Side chains at the interface of a PqqD minibinder

The target is coenzyme PQQ synthesis protein D (PqqD) from Nocardia, or possibly one domain of it. Its site consists mostly of strands, bordered by loops and helices.

Target sequence: MSALTENLTAVVALRPHAVARVTNAGLTMLFDRAKGVMYELNESASTVVGLLAQEPRSLQDIIDALYSEFDGPQEEIAADIQAFIDEFATAGLLTVDAP

Starting minibinder, 94 residues: SKKEIKNKIDEIIELIIEKYRGKEGSETYIYLPGYAAFFLGLLFMMLDEIEENENPVEEVQKLLKILIEEFKKYGDSKEIMKKMKELEKLLESQ

Predicted starting complex, target first:
């Protein structure tokens, strides 16, 4: 699990039952239609899911988009996003596949 | 108008998120209970109807009726119910 999210060429995608909706506040609600569970995402997770709602993305592309949008130590941004992707892949909302 | 309807739906969405936002989660997300997820799902469907259809009122009314019935069972906010009833009246005036 965590080893695959260390592979920056890995392709990340939303599962079909993971439905994203942006609220008026600008954050994303992520709905797991299979389990009936909903998550309110923070700003960085909302950006990640917003990208994935358009199309699958490499982990590197996701991280690069976060670098351009958020201020902070890049290693912390990358680690936080890798942990998020790993957690939500484990929950069955994302897939992470080697190219 | 579609704008007035959308604004009222968005208001209800924000109230439900604030009312039922759980304490469990992490720095990246906060978990909502399943009944709140169901309420929000219906409201998001109403927004989809407004965005996608020229004449959304009848389908939004249908979804709202379901929402009100389910909210009576599991919801516990007089304020949110009042706002849903205000939306119901707004739709009837269309």
């Amino acid at each position: 699990m965590s080893a695959l999210t260390e592979n920056l060429t890995a392709v990340v995608a939303l599962r079909p039952h993971a439905v994203a909706r942006v609220t008026n506040a600008g954050l994303t609600m992520l709905f797991d239609r299979a389990k009936g569970v909903m998550y309110e995402l923070n700003e960085s997770a909302s950006t990640v899911v917003g990208l994935l709602a358009q199309e699958p993305r490499s982990l590197q592309d996701i991280i690069d988009a976060l670098y351009s949008e958020f201020d902070g130590p890049q290693e912390e941004i990358a680690a936080d996003i890798q942990a998020f992707i790993d957690e939500f892949a484990t929950a069955g909302l994302l897939t992470v596949d080697a190219p | 108008s579609k704008k007035e309807i959308k604004n009222k739906i968005d208001e209800i969405i924000e109230l439900i998120i604030e009312k039922y936002r759980g304490k469990e989660g992490s720095e990246t997300y906060i978990y909502l209970p399943g009944y709140a997820a169901f309420f929000l799902g219906l409201l998001f469907m109403m927004l989809d109807e407004i965005e996608e259809n020229e004449n959304p009122v009848e389908e939004v009314q249908k979804l709202l009726k379901i929402l009100i019935e389910e909210f009576k069972k599991y919801g516990d906010s007089k304020e949110i119910m009042k706002k849903m009833k205000e939306l119901e009246k707004l739709l009837e005036s269309q």

Every structure and outcome here is computed, and none comes from a measurement.

In the starting design, binder residues 28 to 32 run alongside a target strand, making backbone hydrogen bonds to the target's Met38, Glu40 and Asn42. Two binder helices cover the neighbouring surface. Both chains have an arginine at position 21, so keep the two apart. Each variant is made from the best design so far and compared with it, and its substitutions are carried forward only if it does better.

We begin with Ser26→Asn and Gly34→Glu. The serine has no stable contact with the target, and the glycine only grazes target Gly36. The pair gives a predicted gain, and both substitutions are kept. The asparagine brushes target Glu87, while the glutamate still just reaches Gly36. Such light contacts do not explain the gain, and neither substitution can be credited alone.

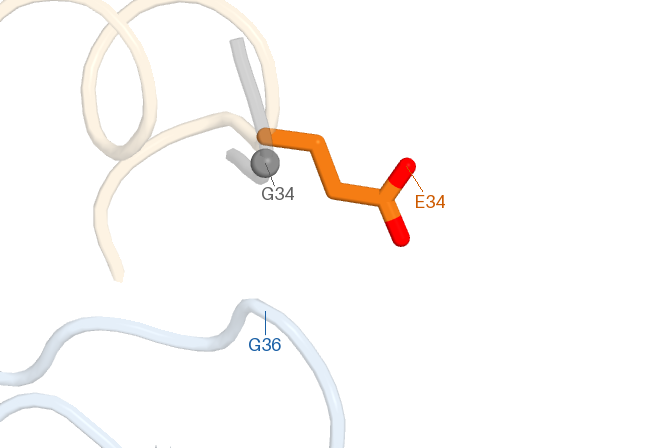
Gly34→Glu beside target Gly36, with the old side chain in gray, the new one in orange and the target in blue. Each close-up shows one of several predicted models, with close polar atoms joined by dashes; the discussion ignores those that don't recur across predictions.

Leu32→Phe changes a loop residue that rests on target Met29 and shares a backbone hydrogen bond with target Met38. This variant outperforms the best design so far in silico and takes its place. The phenylalanine keeps both interactions and also packs against the target's Met38 and Glu40. A broad ring probably covers the flexible, nonpolar methionine side chains more fully than leucine does.

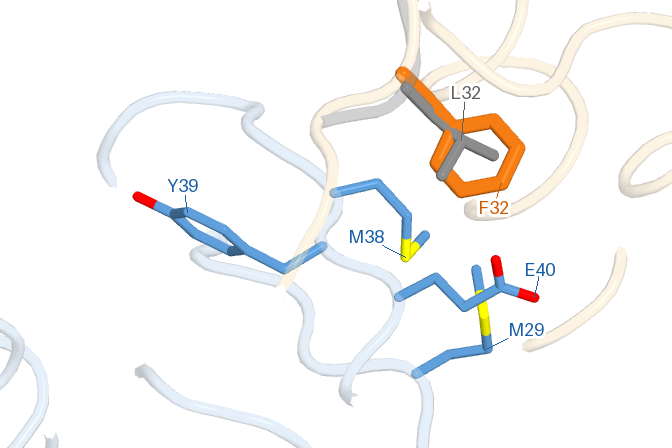
Leu32→Phe with target Met29, Met38, Tyr39 and Glu40.

Met84→Leu lies in the binder's fourth helix, where the methionine makes no lasting contact with the target. The prediction is essentially unchanged, so methionine stays. Leucine does not engage the target either, which likely explains why this conservative exchange matters little.

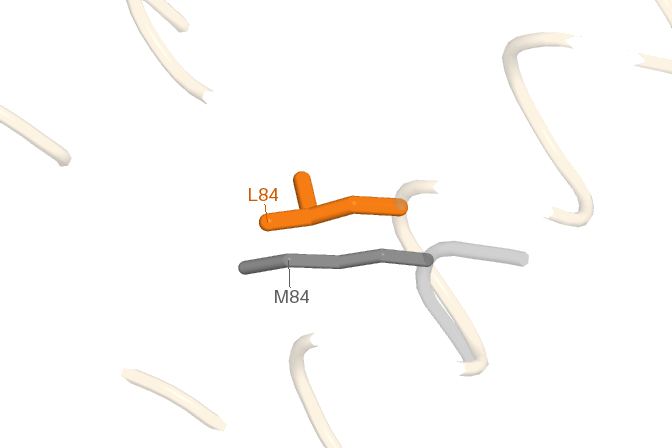
Met84→Leu, with no target residue near enough to show.

Arg21→Thr comes together with Thr28→Tyr. The binder's arginine lies against target Glu40 and forms a salt bridge with it, while Thr28 touches target Phe84 and bonds to the backbone of target Asn42. The result is a large predicted loss. The new threonine hardly reaches Glu40. The tyrosine keeps the old contacts, leans on target Asp80 and hydrogen bonds to its backbone. Elsewhere, binder Asn26 gains a hydrogen bond to target Glu87, and binder Glu27 comes close to Asp80. Repulsion between those last two acids may contribute, but the substitutions cannot be judged separately.

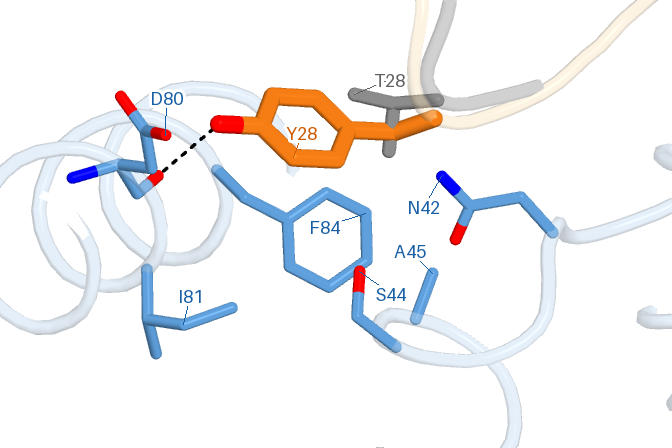
Thr28→Tyr among target residues including Asn42, Asp80 and Phe84.

Tyr29→Leu replaces a strand residue that nestles among the target's Tyr39, Leu41, Glu87 and Phe88 and hydrogen bonds to Glu87. In silico, the variant underperforms by a wide margin. Leucine retains only the contacts with Tyr39 and Phe88. It seems too short to fill this pocket, and it has no polar group to offer the glutamate.

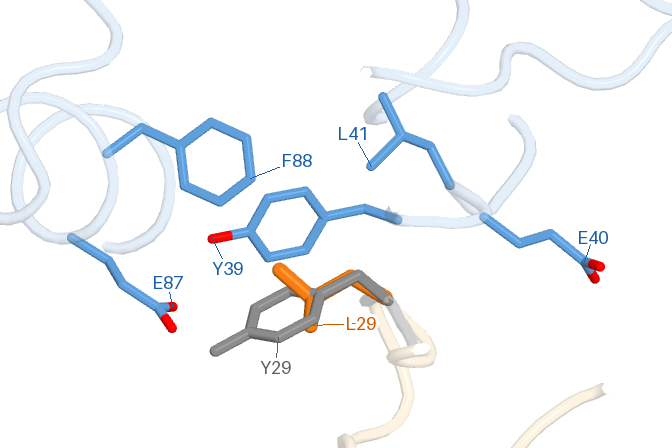
Tyr29→Leu with target Tyr39, Leu41, Glu87 and Phe88.

Arg21→Lys exchanges the binder arginine that packs and pairs with target Glu40 for another positive residue. A predicted loss follows. Lysine keeps the salt bridge, though not the packing. Preserving the charge is evidently no guarantee, but the contacts do not establish why the design suffers.

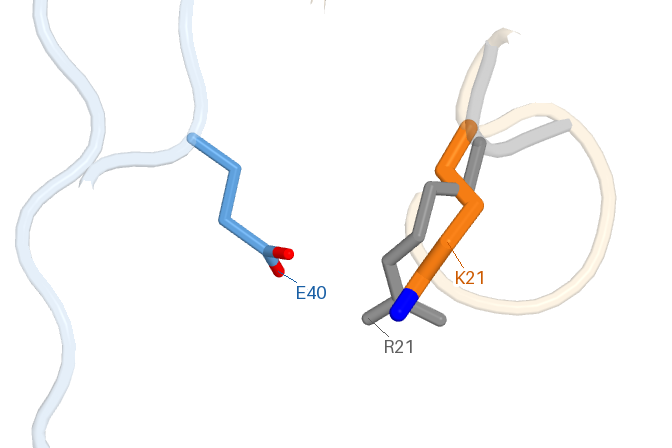
Binder Arg21→Lys beside target Glu40.

Arg21→Tyr and Glu51→Asp alter two binder residues that form salt bridges, with target Glu40 and target Arg21 respectively. Here the predicted loss is large. The aspartate keeps its bridge, whereas the tyrosine only skims Glu40. Binder Ala37 gains contact with target Val37, and binder Glu14 loses its hydrogen bond to the backbone of target Asn24. A poorly accommodated ring or the shorter reach of aspartate could be responsible.

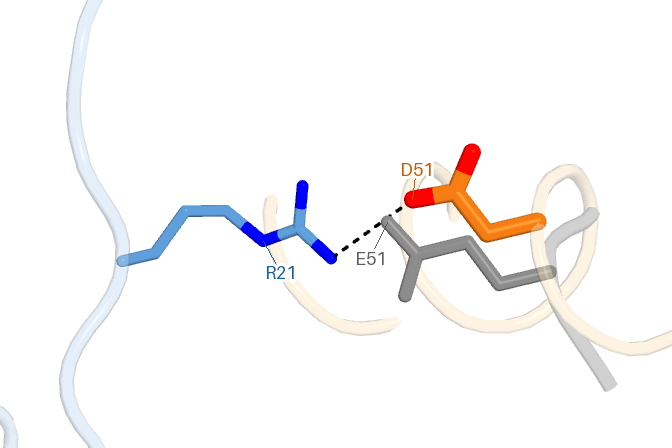
Glu51→Asp beside target Arg21.

Ile17→Leu alters a residue of the first helix that sits against target Met29. The variant underperforms in silico. Leucine still meets Met29 and adds target Thr23, so lost contacts are not the explanation. The branching of isoleucine may simply fit this space better.

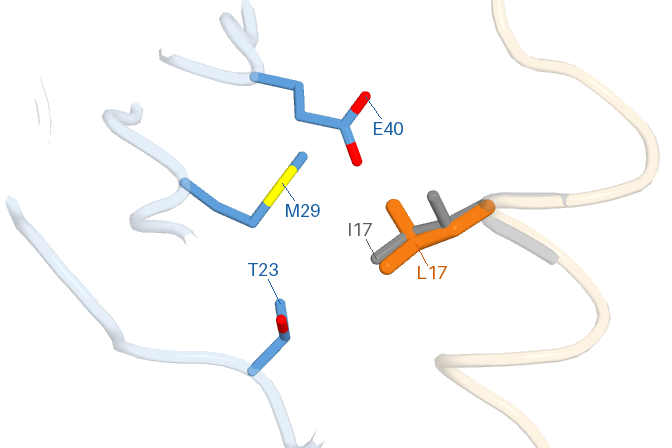
Ile17→Leu with target Thr23, Met29 and Glu40.

Arg21→Gly removes the binder side chain that bridges to target Glu40. The prediction stays about level, and arginine is retained. Glycine makes no persistent target contact. As in the variant with tyrosine here, binder Ala37 gains target Val37 and binder Glu14 loses its bond to target Asn24. The salt bridge therefore appears dispensable, and its absence alone is unlikely to explain the earlier variants carrying threonine or tyrosine at this position.

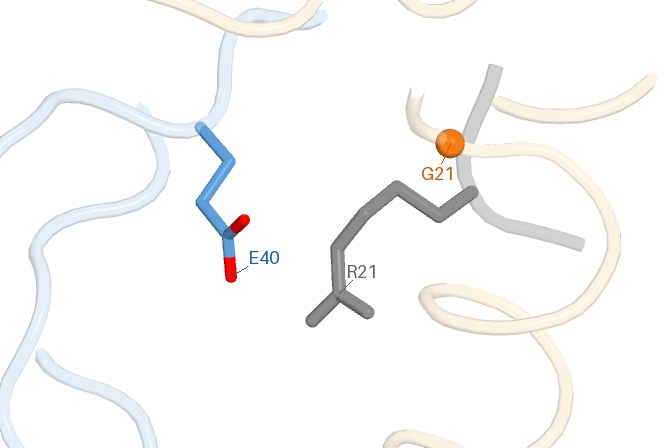
Binder Arg21→Gly near target Glu40.

Ala37→Phe enlarges a residue of the second helix that touches target Met38. This brings a predicted loss. The ring reaches the target's Phe31, Gly36, Val37 and Met38, and binder Leu40 and Phe44 also pick up Phe31. However, Phe44 leaves both target methionines, and the bond from binder Glu14 to target Asn24 disappears. The added bulk probably displaces packing worth more than the contacts it creates.

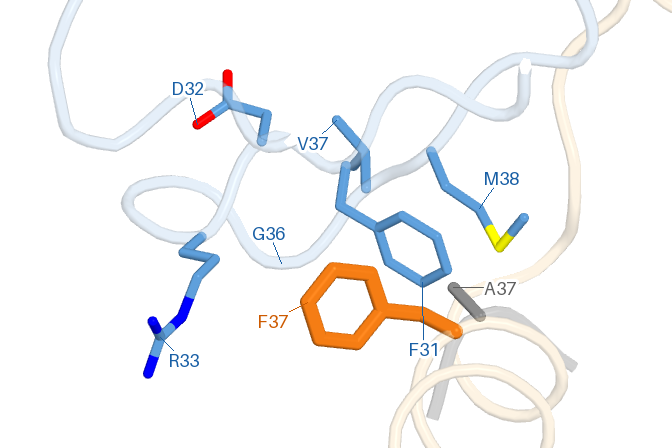
Ala37→Phe with target Phe31, Gly36, Val37 and Met38.

Phe44→Trp is paired with Leu47→Asp. The phenylalanine spans the target's Arg21, Met29 and Met38, and the leucine lies along the same arginine. Together the substitutions underperform in silico. Tryptophan keeps those partners, but aspartate finds none. Binder Phe32 loses its packing against Met38, and binder Glu51 loses its salt bridge. Either substitution might disturb this patch, and an acid placed near an arginine need not pair with it.

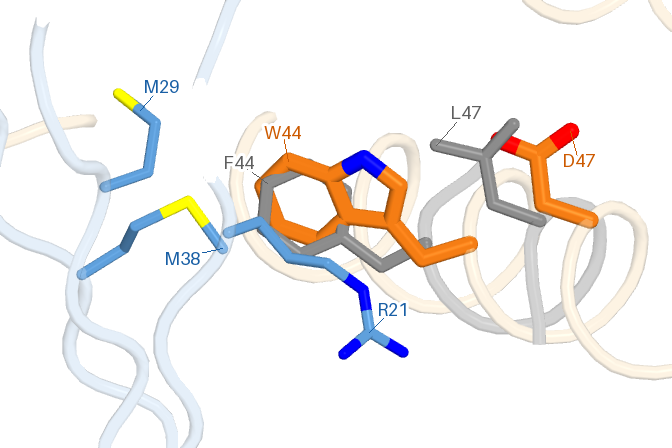
Phe44→Trp and Leu47→Asp with target Arg21, Met29 and Met38.

Ala37→Gln and Asp48→Val replace an alanine that meets target Met38 and an aspartate that bridges to the target's Arg21 and Arg33. A large predicted loss results. Glutamine only brushes target Val37 and Met38, and valine, unable to form salt bridges, grazes Arg33. New contacts join binder Asp10, Glu14 and Phe44 to target Arg21, Thr23 and Phe31 respectively, but binder Phe32 loses its backbone bond to Met38. This suggests a shifted interface, which either substitution could cause.

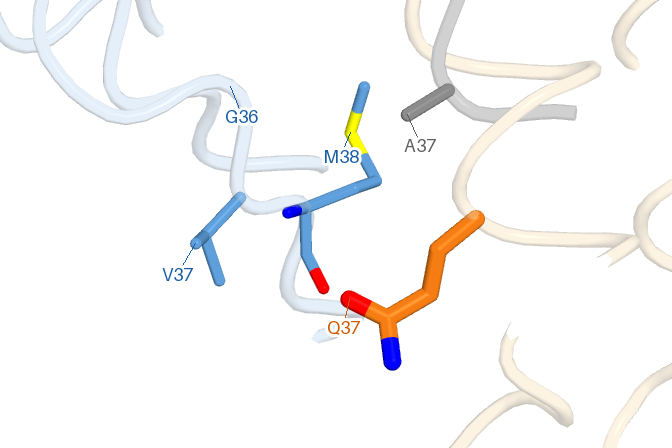
Ala37→Gln with target Gly36, Val37 and Met38.

Phe32→Arg and Leu40→Met change two residues that lie against target Met38, with the phenylalanine also covering target Met29 and Glu40. The variant underperforms severely in silico. The binder can no longer be placed reliably on the target, so no new contacts can be described. Putting a charge over the methionines is a plausible cause, although it is not tested alone.

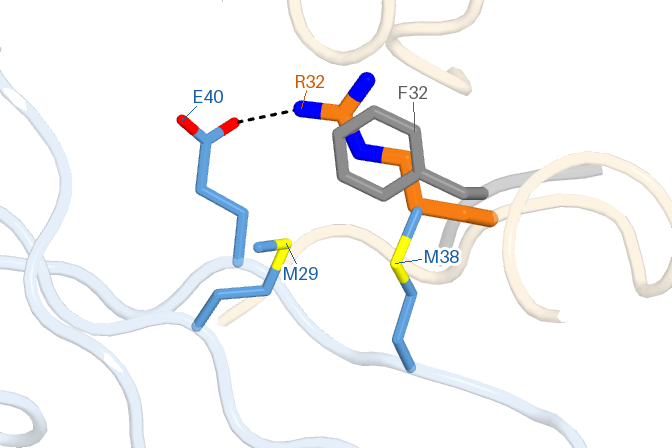
Phe32→Arg with target Met29, Met38 and Glu40.

Tyr29→Arg and Phe32→Pro replace the ring in the pocket by target Phe88 and the ring over the target methionines. The predicted loss is again large. Arginine makes only glancing contact with target Tyr39 and Glu40, and proline holds no stable contact. Proline lacks the amide hydrogen that a backbone uses to donate a hydrogen bond, so it may disrupt the strand pairing, though both rings are lost at once.

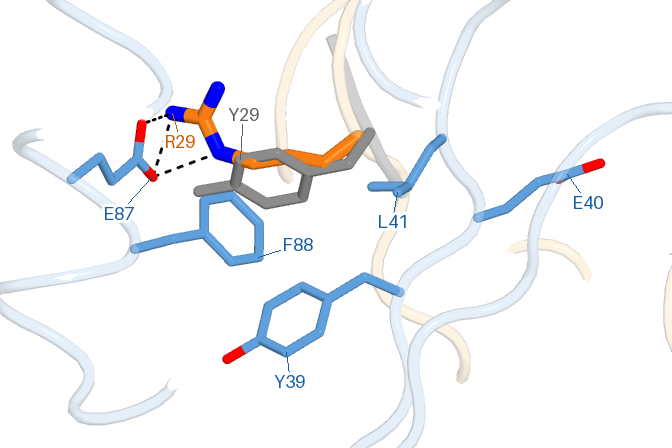
Tyr29→Arg in the double variant, with target Tyr39, Glu40, Leu41, Glu87 and Phe88.

Tyr31→Ile changes a strand residue that lies across target Val37 and Tyr39. It yields a predicted gain, and the variant becomes the best design so far. Isoleucine touches only Tyr39, so added contact cannot be the reason. Side chains branched at the beta carbon favor strands, and this one may steady the segment that pairs with the target.

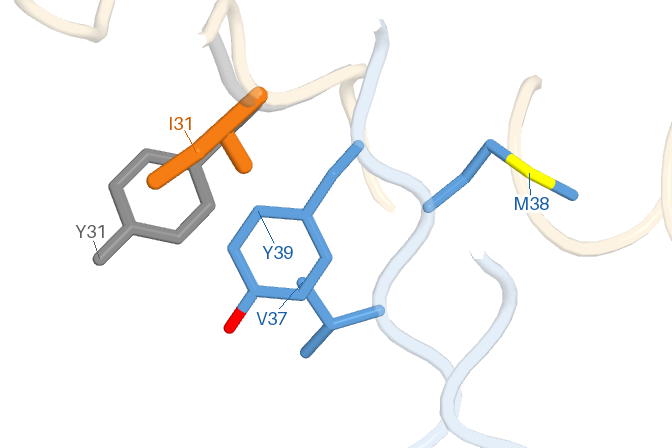
Tyr31→Ile with target Val37, Met38 and Tyr39.

Phe44→Ala removes the ring that spans the target's Arg21, Met29 and Met38. The variant underperforms in silico. Alanine scarcely reaches the arginine and misses both methionines, probably leaving this nonpolar patch less well covered.

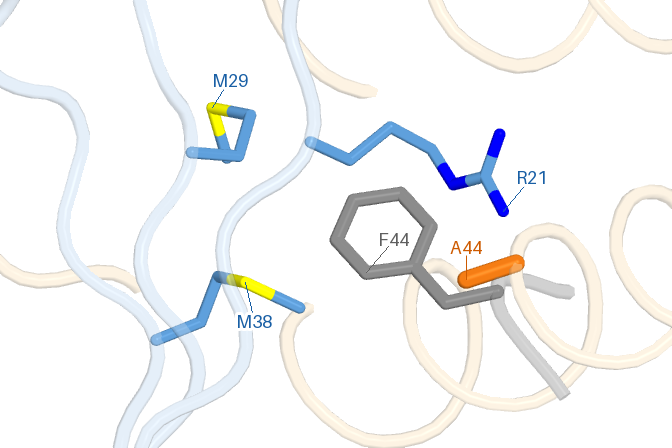
Phe44→Ala with target Arg21, Met29 and Met38.

Phe32→Tyr adds a hydroxyl to the ring covering target Met29, Met38 and Glu40. The predicted effect is neutral, and phenylalanine stays. Tyrosine preserves the contacts and adds a hydrogen bond to Glu40, against which binder Ile30 now also packs. The new bond may only repay the cost of taking polar groups out of water.

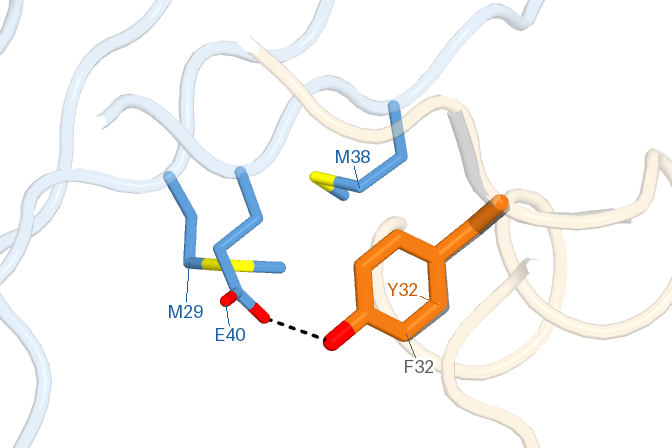
Phe32→Tyr with target Met29, Met38 and Glu40.

Tyr29→Arg, now alone, replaces the tyrosine held among target Tyr39, Leu41, Glu87 and Phe88. The outcome is a predicted loss. Arginine lies against Tyr39, Leu41 and Phe88 and forms a salt bridge with Glu87. Even so, a flexible, charged chain seems to suit this largely nonpolar pocket less well than a rigid ring.

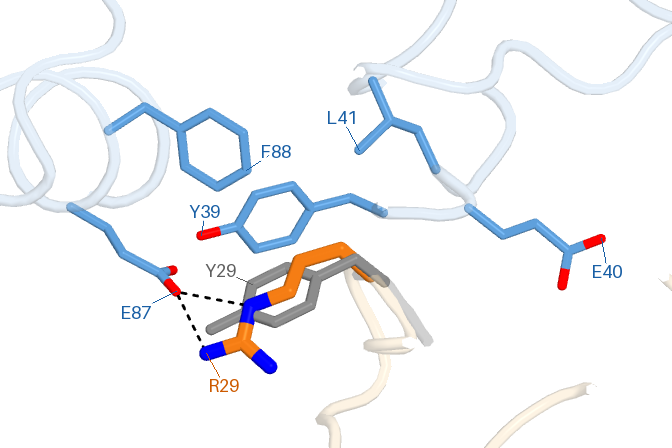
Tyr29→Arg alone, with target Tyr39, Leu41, Glu87 and Phe88.

The best design overall carries Ser26→Asn, Tyr31→Ile, Leu32→Phe and Gly34→Glu. It far outperforms the starting design in silico, and its interface is predicted with confidence.

Final sequence: SKKEIKNKIDEIIELIIEKYRGKEGNETYIIFPEYAAFFLGLLFMMLDEIEENENPVEEVQKLLKILIEEFKKYGDSKEIMKKMKELEKLLESQ

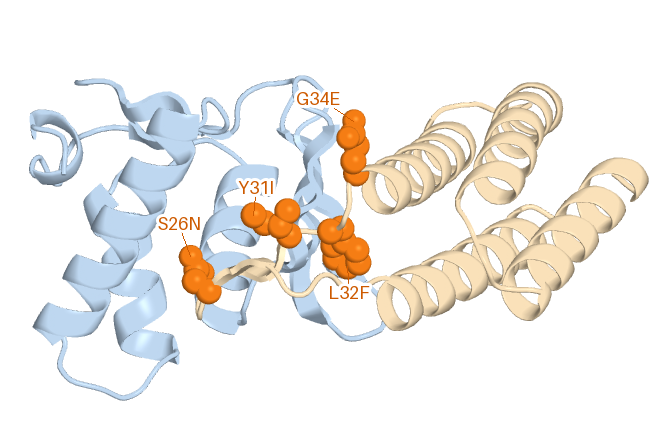
The final complex, with the target in pale blue, the binder in pale orange and the side chains that differ from the start as orange spheres.

For this target, the predictions favor a binder strand whose backbone pairs with target Met38, Glu40 and Asn42. On that segment, position 29 prefers tyrosine, which offers a ring to the pocket and a hydroxyl to target Glu87. Position 31 does better with isoleucine than tyrosine, and position 32 with phenylalanine or tyrosine over the target methionines. Binder Asn26 and Glu34 are supported only as a pair.

On the binder's helices, the predictions favor isoleucine at 17, a small residue at 37 and phenylalanine at 44. Binder Leu47, Asp48 and Glu51 around target Arg21 look worth keeping, although the evidence comes from double substitutions. Binder position 21 tolerates glycine in place of arginine, but is not freely exchangeable. The changes to avoid are charge or proline in place of the key rings, side chains too short to cover the nonpolar patches, and bulk that gains new contacts at the expense of packing on the target's Met29 and Met38.